Mutations in a minibinder against a jockey element polymerase

The target is the RNA-directed DNA polymerase from mobile element jockey of Amphibalanus amphitrite.

Target sequence: MLHILRTHIRPVLEYASVVWNTGYIDDLRSLEAVQRLWTRHIKDLQNMEYGDRLRQLNLFSVKGRLIRSDLIKCWKIFHSPGPIKPSDLWELSSERRTRGHQLKITVRRCQLDTRSRFFSERVVNEWNALPDSTVTSTSLAEFKSSLLKVLGDRLFDYFV

Starting binder: QDDEDDEDEEINFLILLALAKEYKKSKNPSRREKIMDVIPEIMQNPDEMSPDEAIAKLEKVIQ

Modelled complex:
């Protein structure tokens, strides 16, 4: 049983993390609810609002972890060699802008932001909004550090 | 090193989603309690918890 789970589950999970599973929203809300419940059991925090509990614990919300994870994955696809190329997922915008960065992804007009479940669709607006200095980070460590500053308090915004 | 850590974080996040799904599904109070004990261990130690460790915790809860 254990060997079968490790042999078969791990490759499936790794593959899904690259191409992204579209069934996440209810599961994400459930995980947020479990974290909300769990953090209420911590001594001296039980009467504190959930977002404030997260800030006190320096613990990102589930929503914040998703946004951070999506942007890191997007940066790695653009800047690191790997099996997935940007052209497999996205079309780069040919429009020049006076602000923002040079790796903007084309936003399709018929895309529904509030219902986008695919990683490659939901990340686009967040990626396009990043500052140039963040997108042009020269290493993953630099990107992660810059991203924390850019996201700020959004890392503690949570699913209801 | 950083790439491997990020992959482990992604796998652990998927394992956390599986645990949350099991929590929602289960009517067994003992199983729900075990899940509530396991999820924080994974969430608080993302850099120190290997996917194999997290998978083992998931299997212990399921069975």
């Amino acid at each position: 049983m254990l060997h079968i789970l490790r042999t078969h589950i791990r490759p499936v999970l790794e593959y899904a993390s690259v191409v992204w599973n579209t069934g996440y929203i209810d599961d994400l809300r459930s995980l947020e609810a479990v974290q909300r419940l769990w953090t209420r059991h911590i001594k001296d925090l039980q009467n504190m609002e959930y977002g404030d509990r997260l800030r006190q614990l320096n613990l990102f919300s589930v929503k914040g972890r998703l946004i951070r994870s999506d942007l890191i994955k997007c940066w790695k696809i653009f800047h690191s060699p790997g099996p997935i190329k940007p052209s497999d997922l996205w079309e780069l915008s040919s429009e020049r802008r006076t602000r923002g960065h040079q790796l903007k992804i084309t936003v399709r007009r018929c895309q529904l932001d509030t219902r986008s479940r695919f990683f490659s669709e939901r990340v686009v607006n967040e990626w396009n909004a990043l500052p140039d200095s963040t997108v042009t980070s020269t290493s993953l460590a630099e990107f992660k550090s810059s991203l924390l500053k850019v996201l700020g308090d959004r890392l503690f915004d949570y699913f209801v | 090193q950083d790439d491997e850590d990020d992959e482990d974080e992604e796998i652990n996040f998927l394992i956390l989603l599986a645990l949350a799904k099991e929590y929602k599904k289960s009517k067994n109070p003992s199983r729900r309690e075990k899940i509530m004990d396991v999820i924080p261990e994974i969430m608080q130690n993302p850099d120190e918890m290997s996917p194999d460790e997290a998978i083992a915790k998931l299997e212990k809860v399921i069975q």

All structures and binding outcomes here are computed, not measured.

The first variant is p.Lys24Phe+p.Pro40Arg+p.Pro46Met. Binder Lys24 grazes target Asp26 and Ser30, Pro40 rests on target Trp38, and Pro46 has no steady partner. The likely effect is much stronger predicted binding, and all three mutations are carried forward. Phe24 covers target Ser30, Ala33 and Val34, Arg40 keeps the Trp38 contact, and Met46 brushes target Arg65. Added nonpolar contact may help, though no mutation can be credited alone.

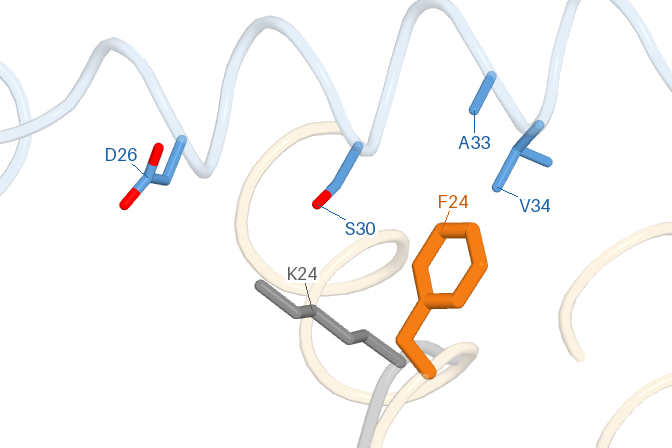
The p.Lys24Phe site with target Ser30, Ala33 and Val34, showing the old side chain in gray, the new in orange and target residues in blue. Here and below, any dashes link polar atoms that lie close in one sampled model; the description keeps to bonds found in a majority of the models.

The mutation p.Ile15Val shortens a side chain that just reaches target Val12. Next to the best design so far, this variant is predicted to bind worse. Valine has no steady contact, suggesting that even this light touch contributes.

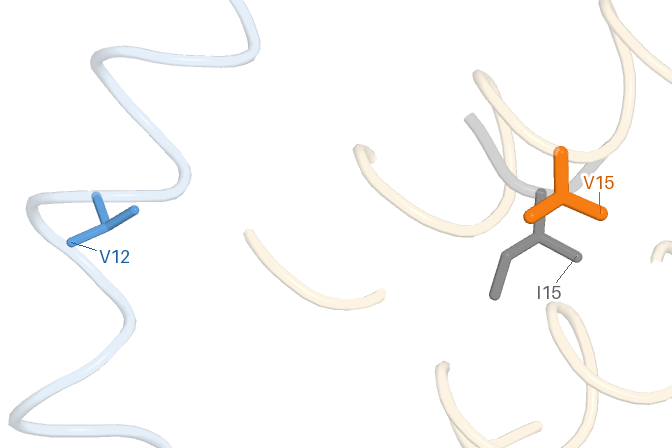
The p.Ile15Val site with target Val12.

In p.Ile39Thr, the original isoleucine packs against target Val34. Modelled binding deteriorates sharply. Threonine loses that contact, and the salt bridge from binder Lys21 to target Asp27 also disappears. A small polar residue probably suits this hydrophobic patch poorly.

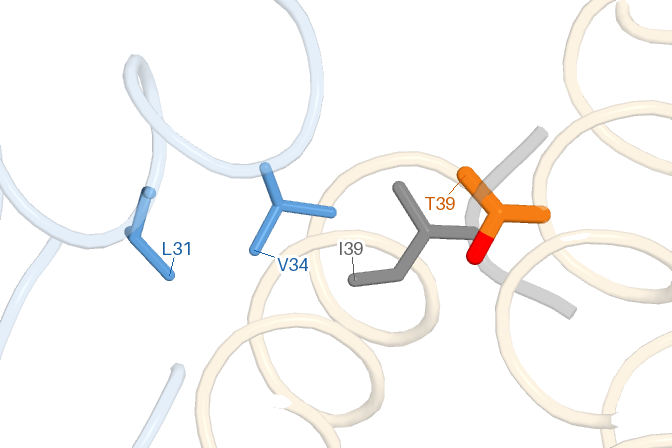
The p.Ile39Thr site with target Leu31 and Val34.

The variant p.Lys21Val+p.Tyr23Met+p.Pro51Ile replaces Lys21, which bonds to target Tyr15 and Asp27, Tyr23, which lies on target Val34 and Leu37, and Pro51, which has no regular partner. Following these mutations, the complex shows severely impaired predicted binding. The binder cannot be placed reliably, so the cause is unresolved.

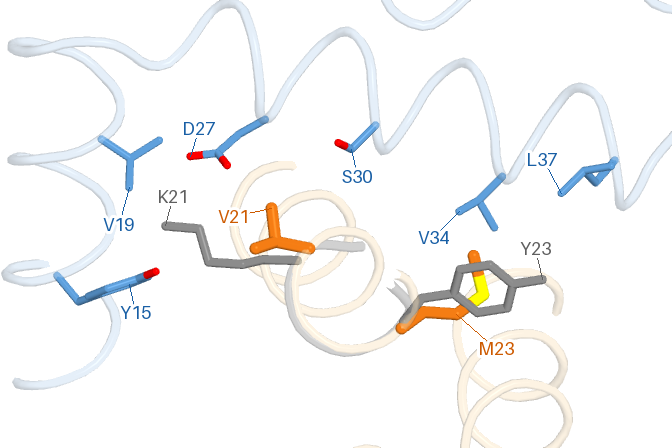
The p.Lys21Val+p.Tyr23Met sites laid onto the earlier pose, with target Tyr15, Asp27, Val34 and Leu37.

The mutation p.Met36Tyr alters a residue lying against target Leu37 and Trp38. The expected effect is much weaker binding. Tyrosine keeps both contacts and adds target Val34, so the contacts do not explain the loss. Flexible methionine may simply fit better.

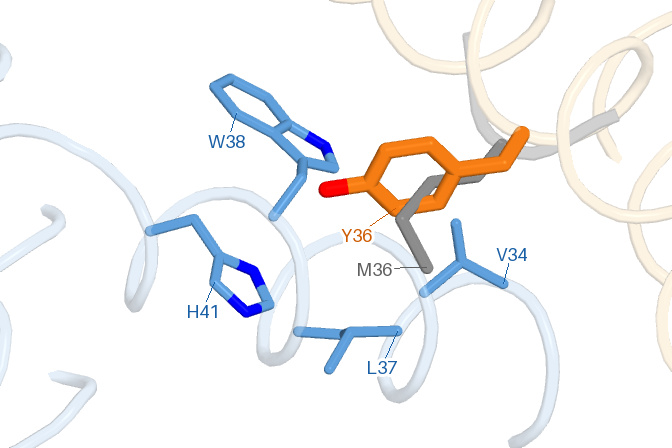
The p.Met36Tyr site with target Val34, Leu37 and Trp38.

In p.Met36Gln+p.Ile39Phe+p.Gln44Asn, the original residues together cover target Val34, Leu37 and Trp38. This variant is predicted to bind far worse than the best design so far. No dependable pose emerges, and the individual effects cannot be separated.

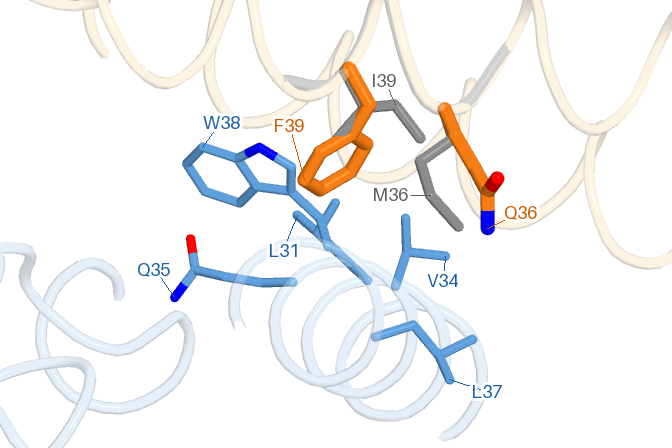
The p.Met36Gln+p.Ile39Phe sites laid onto the earlier pose, with target Val34, Leu37 and Trp38.

The mutation p.Leu14Trp enlarges a residue that contacts target Ala16 and Trp20. Computed binding declines. Tryptophan lies against target Leu13 and Tyr24 instead, perhaps because its large ring cannot sit where leucine does.

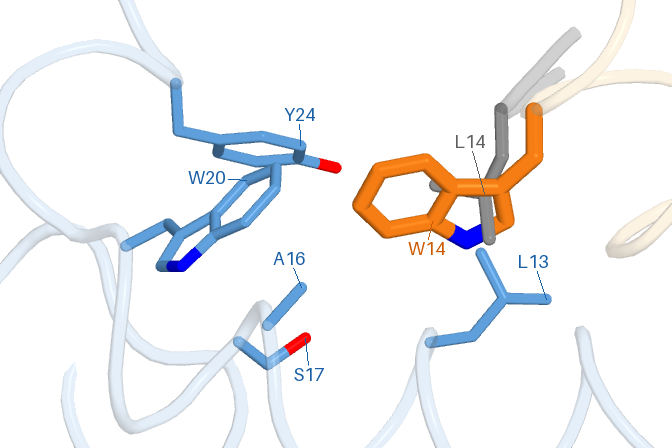
The p.Leu14Trp site with target Leu13, Ala16, Trp20 and Tyr24.

In p.Met43Thr, the original methionine touches target Leu31 and Gln35. The resulting complex shows improved predicted binding and becomes the best design so far. Thr43 sits against target Trp38, while binder Met36 gains target His41 and binder Arg40 gains target Ile42. The shorter side chain may let the binder's second helix settle more closely.

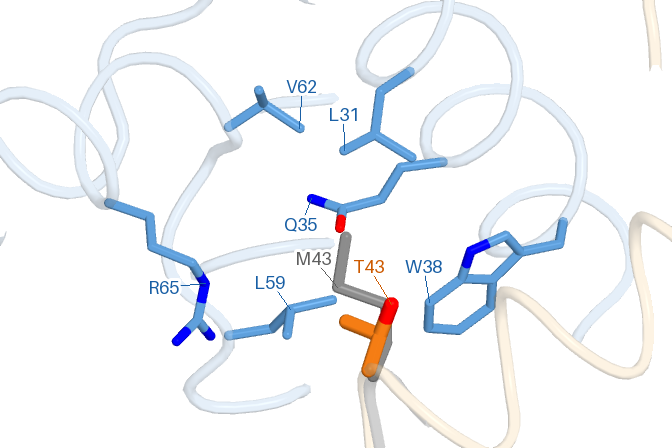
The p.Met43Thr site with target Leu31, Gln35 and Trp38.

The variant p.Asp2Val+p.Met36Asn+p.Ile62Trp changes Asp2, on target Leu140, Met36, on target Val34, Leu37, Trp38 and His41, and Ile62, on target Leu2. The predicted effect is far weaker binding. The binder shifts, with Val2 grazing target Lys76, Asn36 hydrogen bonding to target Trp38 and the His41 backbone, and Trp62 meeting target Ile4 and His8. These contacts apparently fail to replace the original packing.

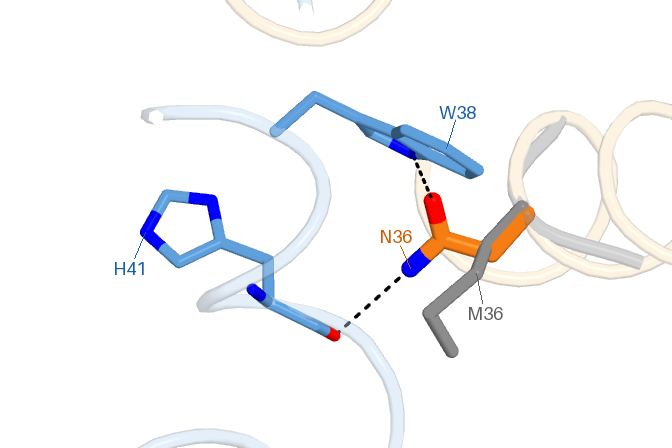
The p.Met36Asn site with target Trp38 and His41, the old binder laid onto the new pose.

The mutation p.Asp6Gln neutralizes a residue that forms salt bridges with target Lys76 and Lys144. Against the best design so far, the variant is expected to bind much worse. Glutamine touches target Ile72 and hydrogen bonds to Lys144, but the pose moves and binder Glu10 loses target Lys73. A negative charge between the lysines probably anchors this end of the helix.

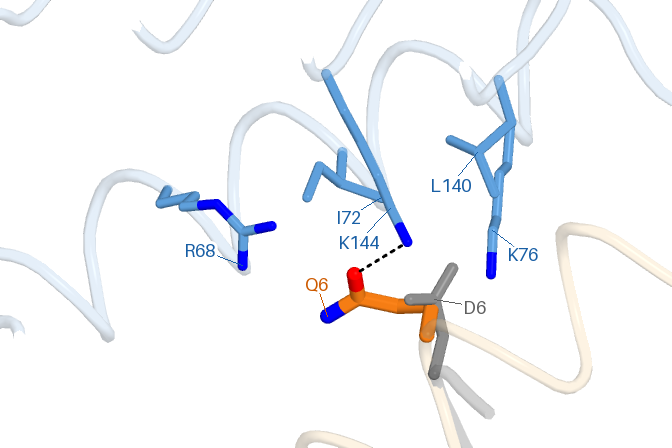
The p.Asp6Gln site with target Ile72, Lys76 and Lys144.

In p.Glu7His+p.Ile11Val+p.Leu14Pro, Glu7 starts beside the like-charged target Glu14, Ile11 rests on target Leu13, and Leu14 now only skims target Tyr24. Predicted binding deteriorates. In a shifted pose, His7 brushes target Lys76, while Val11 and Pro14 just reach Leu13. Thinner packing or helix distortion by proline could outweigh any relief of charge repulsion.

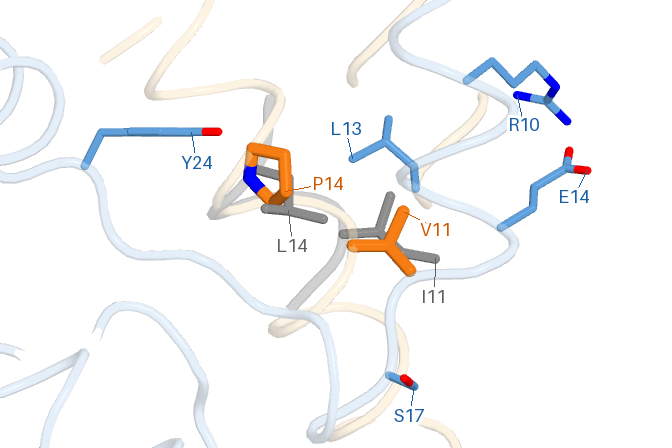
The p.Ile11Val+p.Leu14Pro sites with target Leu13 and Tyr24.

The variant p.Glu7Phe+p.Lys21Tyr+p.Arg40Lys replaces Glu7 near target Glu14, Lys21 paired with target Asp27, and Arg40 on target Trp38 and Ile42. Following these mutations, modelled binding is greatly impaired. The binder moves, neither new aromatic residue finds a steady partner, and Lys40 retains only Ile42. The lost salt bridge is one plausible contributor.

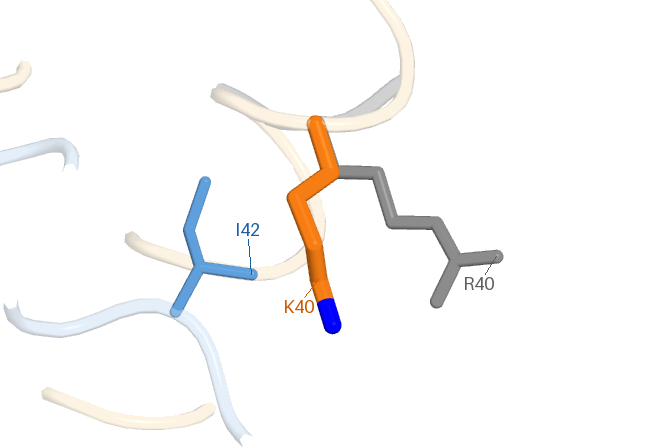
The p.Arg40Lys site with target Ile42, the old binder laid onto the new pose.

The mutation p.Arg40Tyr changes that same arginine on target Trp38 and Ile42, this time alone. The expected effect is weaker binding. Tyrosine contacts target Ile42 and Leu57, and the displaced binder loses salt bridges to target Lys73 and Lys144. Arginine's contact with Trp38 may help hold the pose.

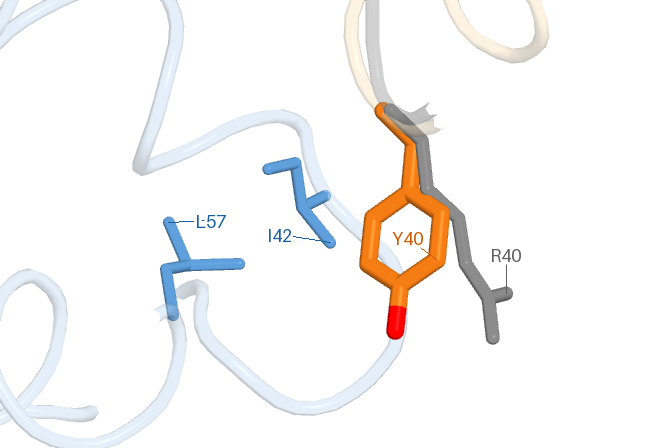
The p.Arg40Tyr site with target Ile42 and Leu57, the old binder laid onto the new pose.

The mutation p.Phe13Tyr adds a hydroxyl to a ring nestled among target Leu28, Leu31, Val62 and Arg65. The variant is predicted to bind far worse than the best design so far. The pose changes, and tyrosine keeps only Arg65 while hydrogen bonding to target Gln35. The largely nonpolar pocket probably cannot accommodate the hydroxyl.

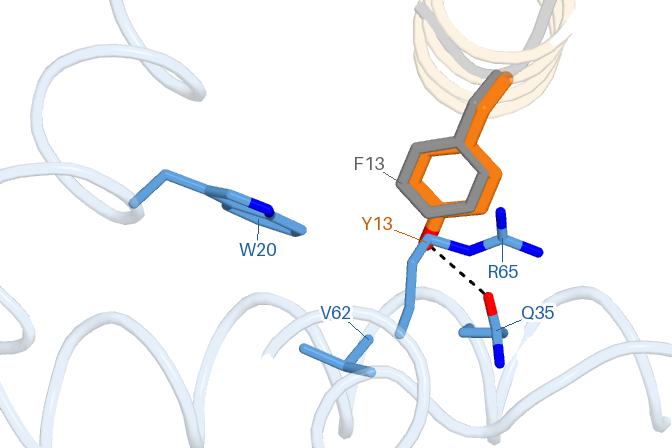
The p.Phe13Tyr site with target Gln35, Val62 and Arg65, the old binder laid onto the new pose.

In p.Ile11Asp+p.Leu16Phe+p.Ala20Leu, Ile11 initially touches target Leu13, Leu16 target Leu31, and Ala20 target Ser30 and Leu31. Computed binding falls steeply. Asp11 has no steady partner, Phe16 and Leu20 move onto target Gln35 and Trp38, and binder Phe13 leaves target Leu28 and Leu31. Extra bulk, the new charge, or both may dislodge the helix.

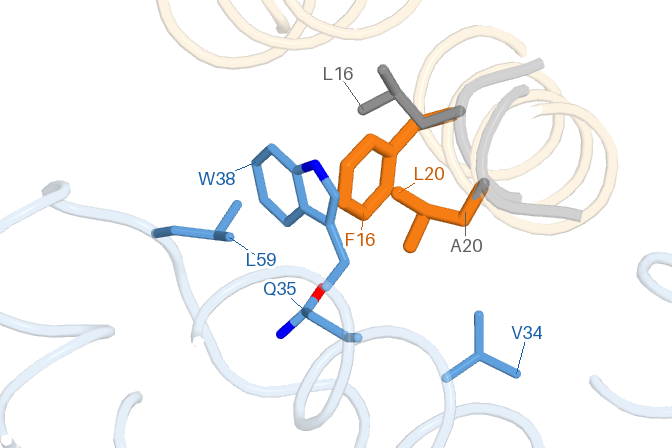
The p.Leu16Phe+p.Ala20Leu sites with target Val34, Gln35 and Trp38, the old binder laid onto the new pose.

The variant p.Asp8Glu+p.Glu9Met+p.Phe13Asn alters Asp8 and Glu9, paired with target Arg10 and Arg68 respectively, and the pocket residue Phe13. The complex shows heavily impaired predicted binding. Both salt bridges vanish, and Asn13 touches target Trp20 and hydrogen bonds to target Arg65. Lost charge pairing and lost hydrophobic packing may both contribute.

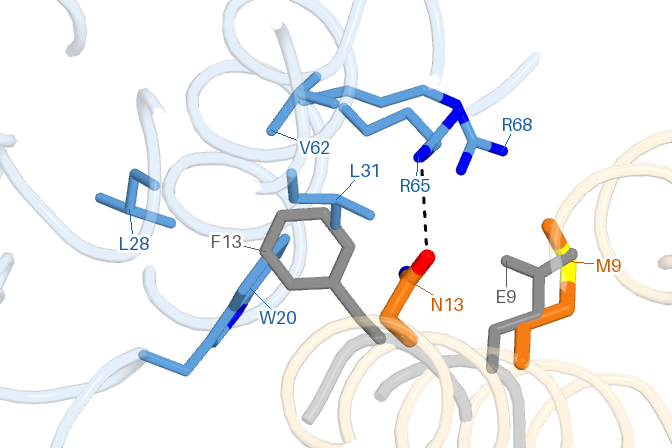
The p.Glu9Met+p.Phe13Asn sites with target Trp20, Leu28, Leu31, Arg65 and Arg68.

In p.Leu17Ile+p.Ile39Gln+p.Arg40Leu, Leu17 starts against target Tyr24, Asp27, Leu28 and Leu31, Ile39 against target Val34, and Arg40 against target Trp38 and Ile42. The predicted effect is much weaker binding. Ile17 and Gln39 keep the same partners, while Leu40 keeps only Trp38. Binder Met36 loses Val34 and Gln44 loses Trp38, hinting at a looser second helix, though the responsible mutation is unclear.

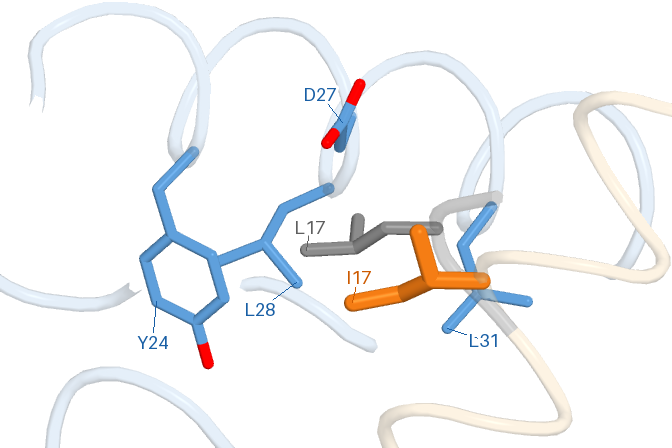
The p.Leu17Ile site with target Tyr24, Asp27, Leu28 and Leu31.

The mutation p.Leu14Ser shrinks the residue that skims target Tyr24. This variant and the best design so far are predicted to bind about equally well, and the mutation is not retained. Serine contacts target Leu13, suggesting that leucine contributes little here, even though tryptophan is disfavored.

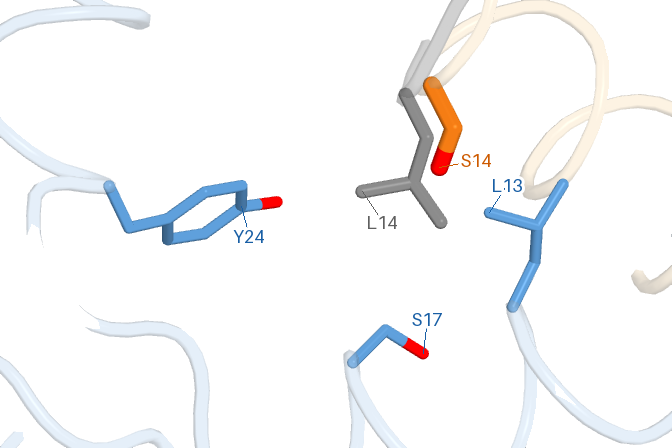
The p.Leu14Ser site with target Leu13, Ser17 and Tyr24.

The best design overall carries p.Lys24Phe+p.Pro40Arg+p.Met43Thr+p.Pro46Met. It has a confidently modelled interface and is predicted to bind far better than the starting binder.

Its sequence is: QDDEDDEDEEINFLILLALAKEYFKSKNPSRREKIMDVIREITQNMDEMSPDEAIAKLEKVIQ

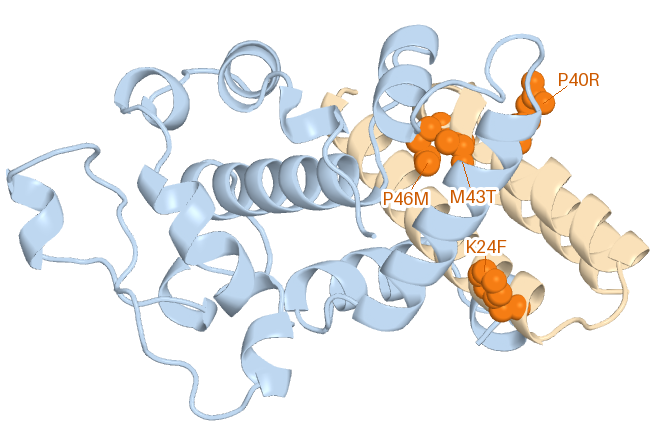
The final complex, with the target pale blue, the binder pale orange and the side chains that differ from the start as orange spheres.

For this target, the predictions favor a hydrophobic binder face flanked by complementary charges. Binder position 13 is best served by phenylalanine in the pocket of target Leu28, Leu31, Val62 and Arg65. Position 6 favors an acid between target Lys76 and Lys144. Binder Asp3, Asp8, Glu9, Glu10, Lys21 and Glu59 supply further salt bridges, and Ile11, Leu16, Leu17, Ala20, Tyr23 and Phe24 extend the packing, although none is tested alone.

Around target Val34 and Trp38, the predictions favor flexible methionine at binder position 36, nonpolar isoleucine at 39, arginine at 40 and compact threonine at 43. They argue against tyrosine at 13, 36 or 40, threonine at 39, loss of charge at 6, shortening Ile15, and tryptophan at 14, where small serine is tolerated. New contacts seldom appear to compensate when a mutation moves the binder off its established hydrophobic and charged partners.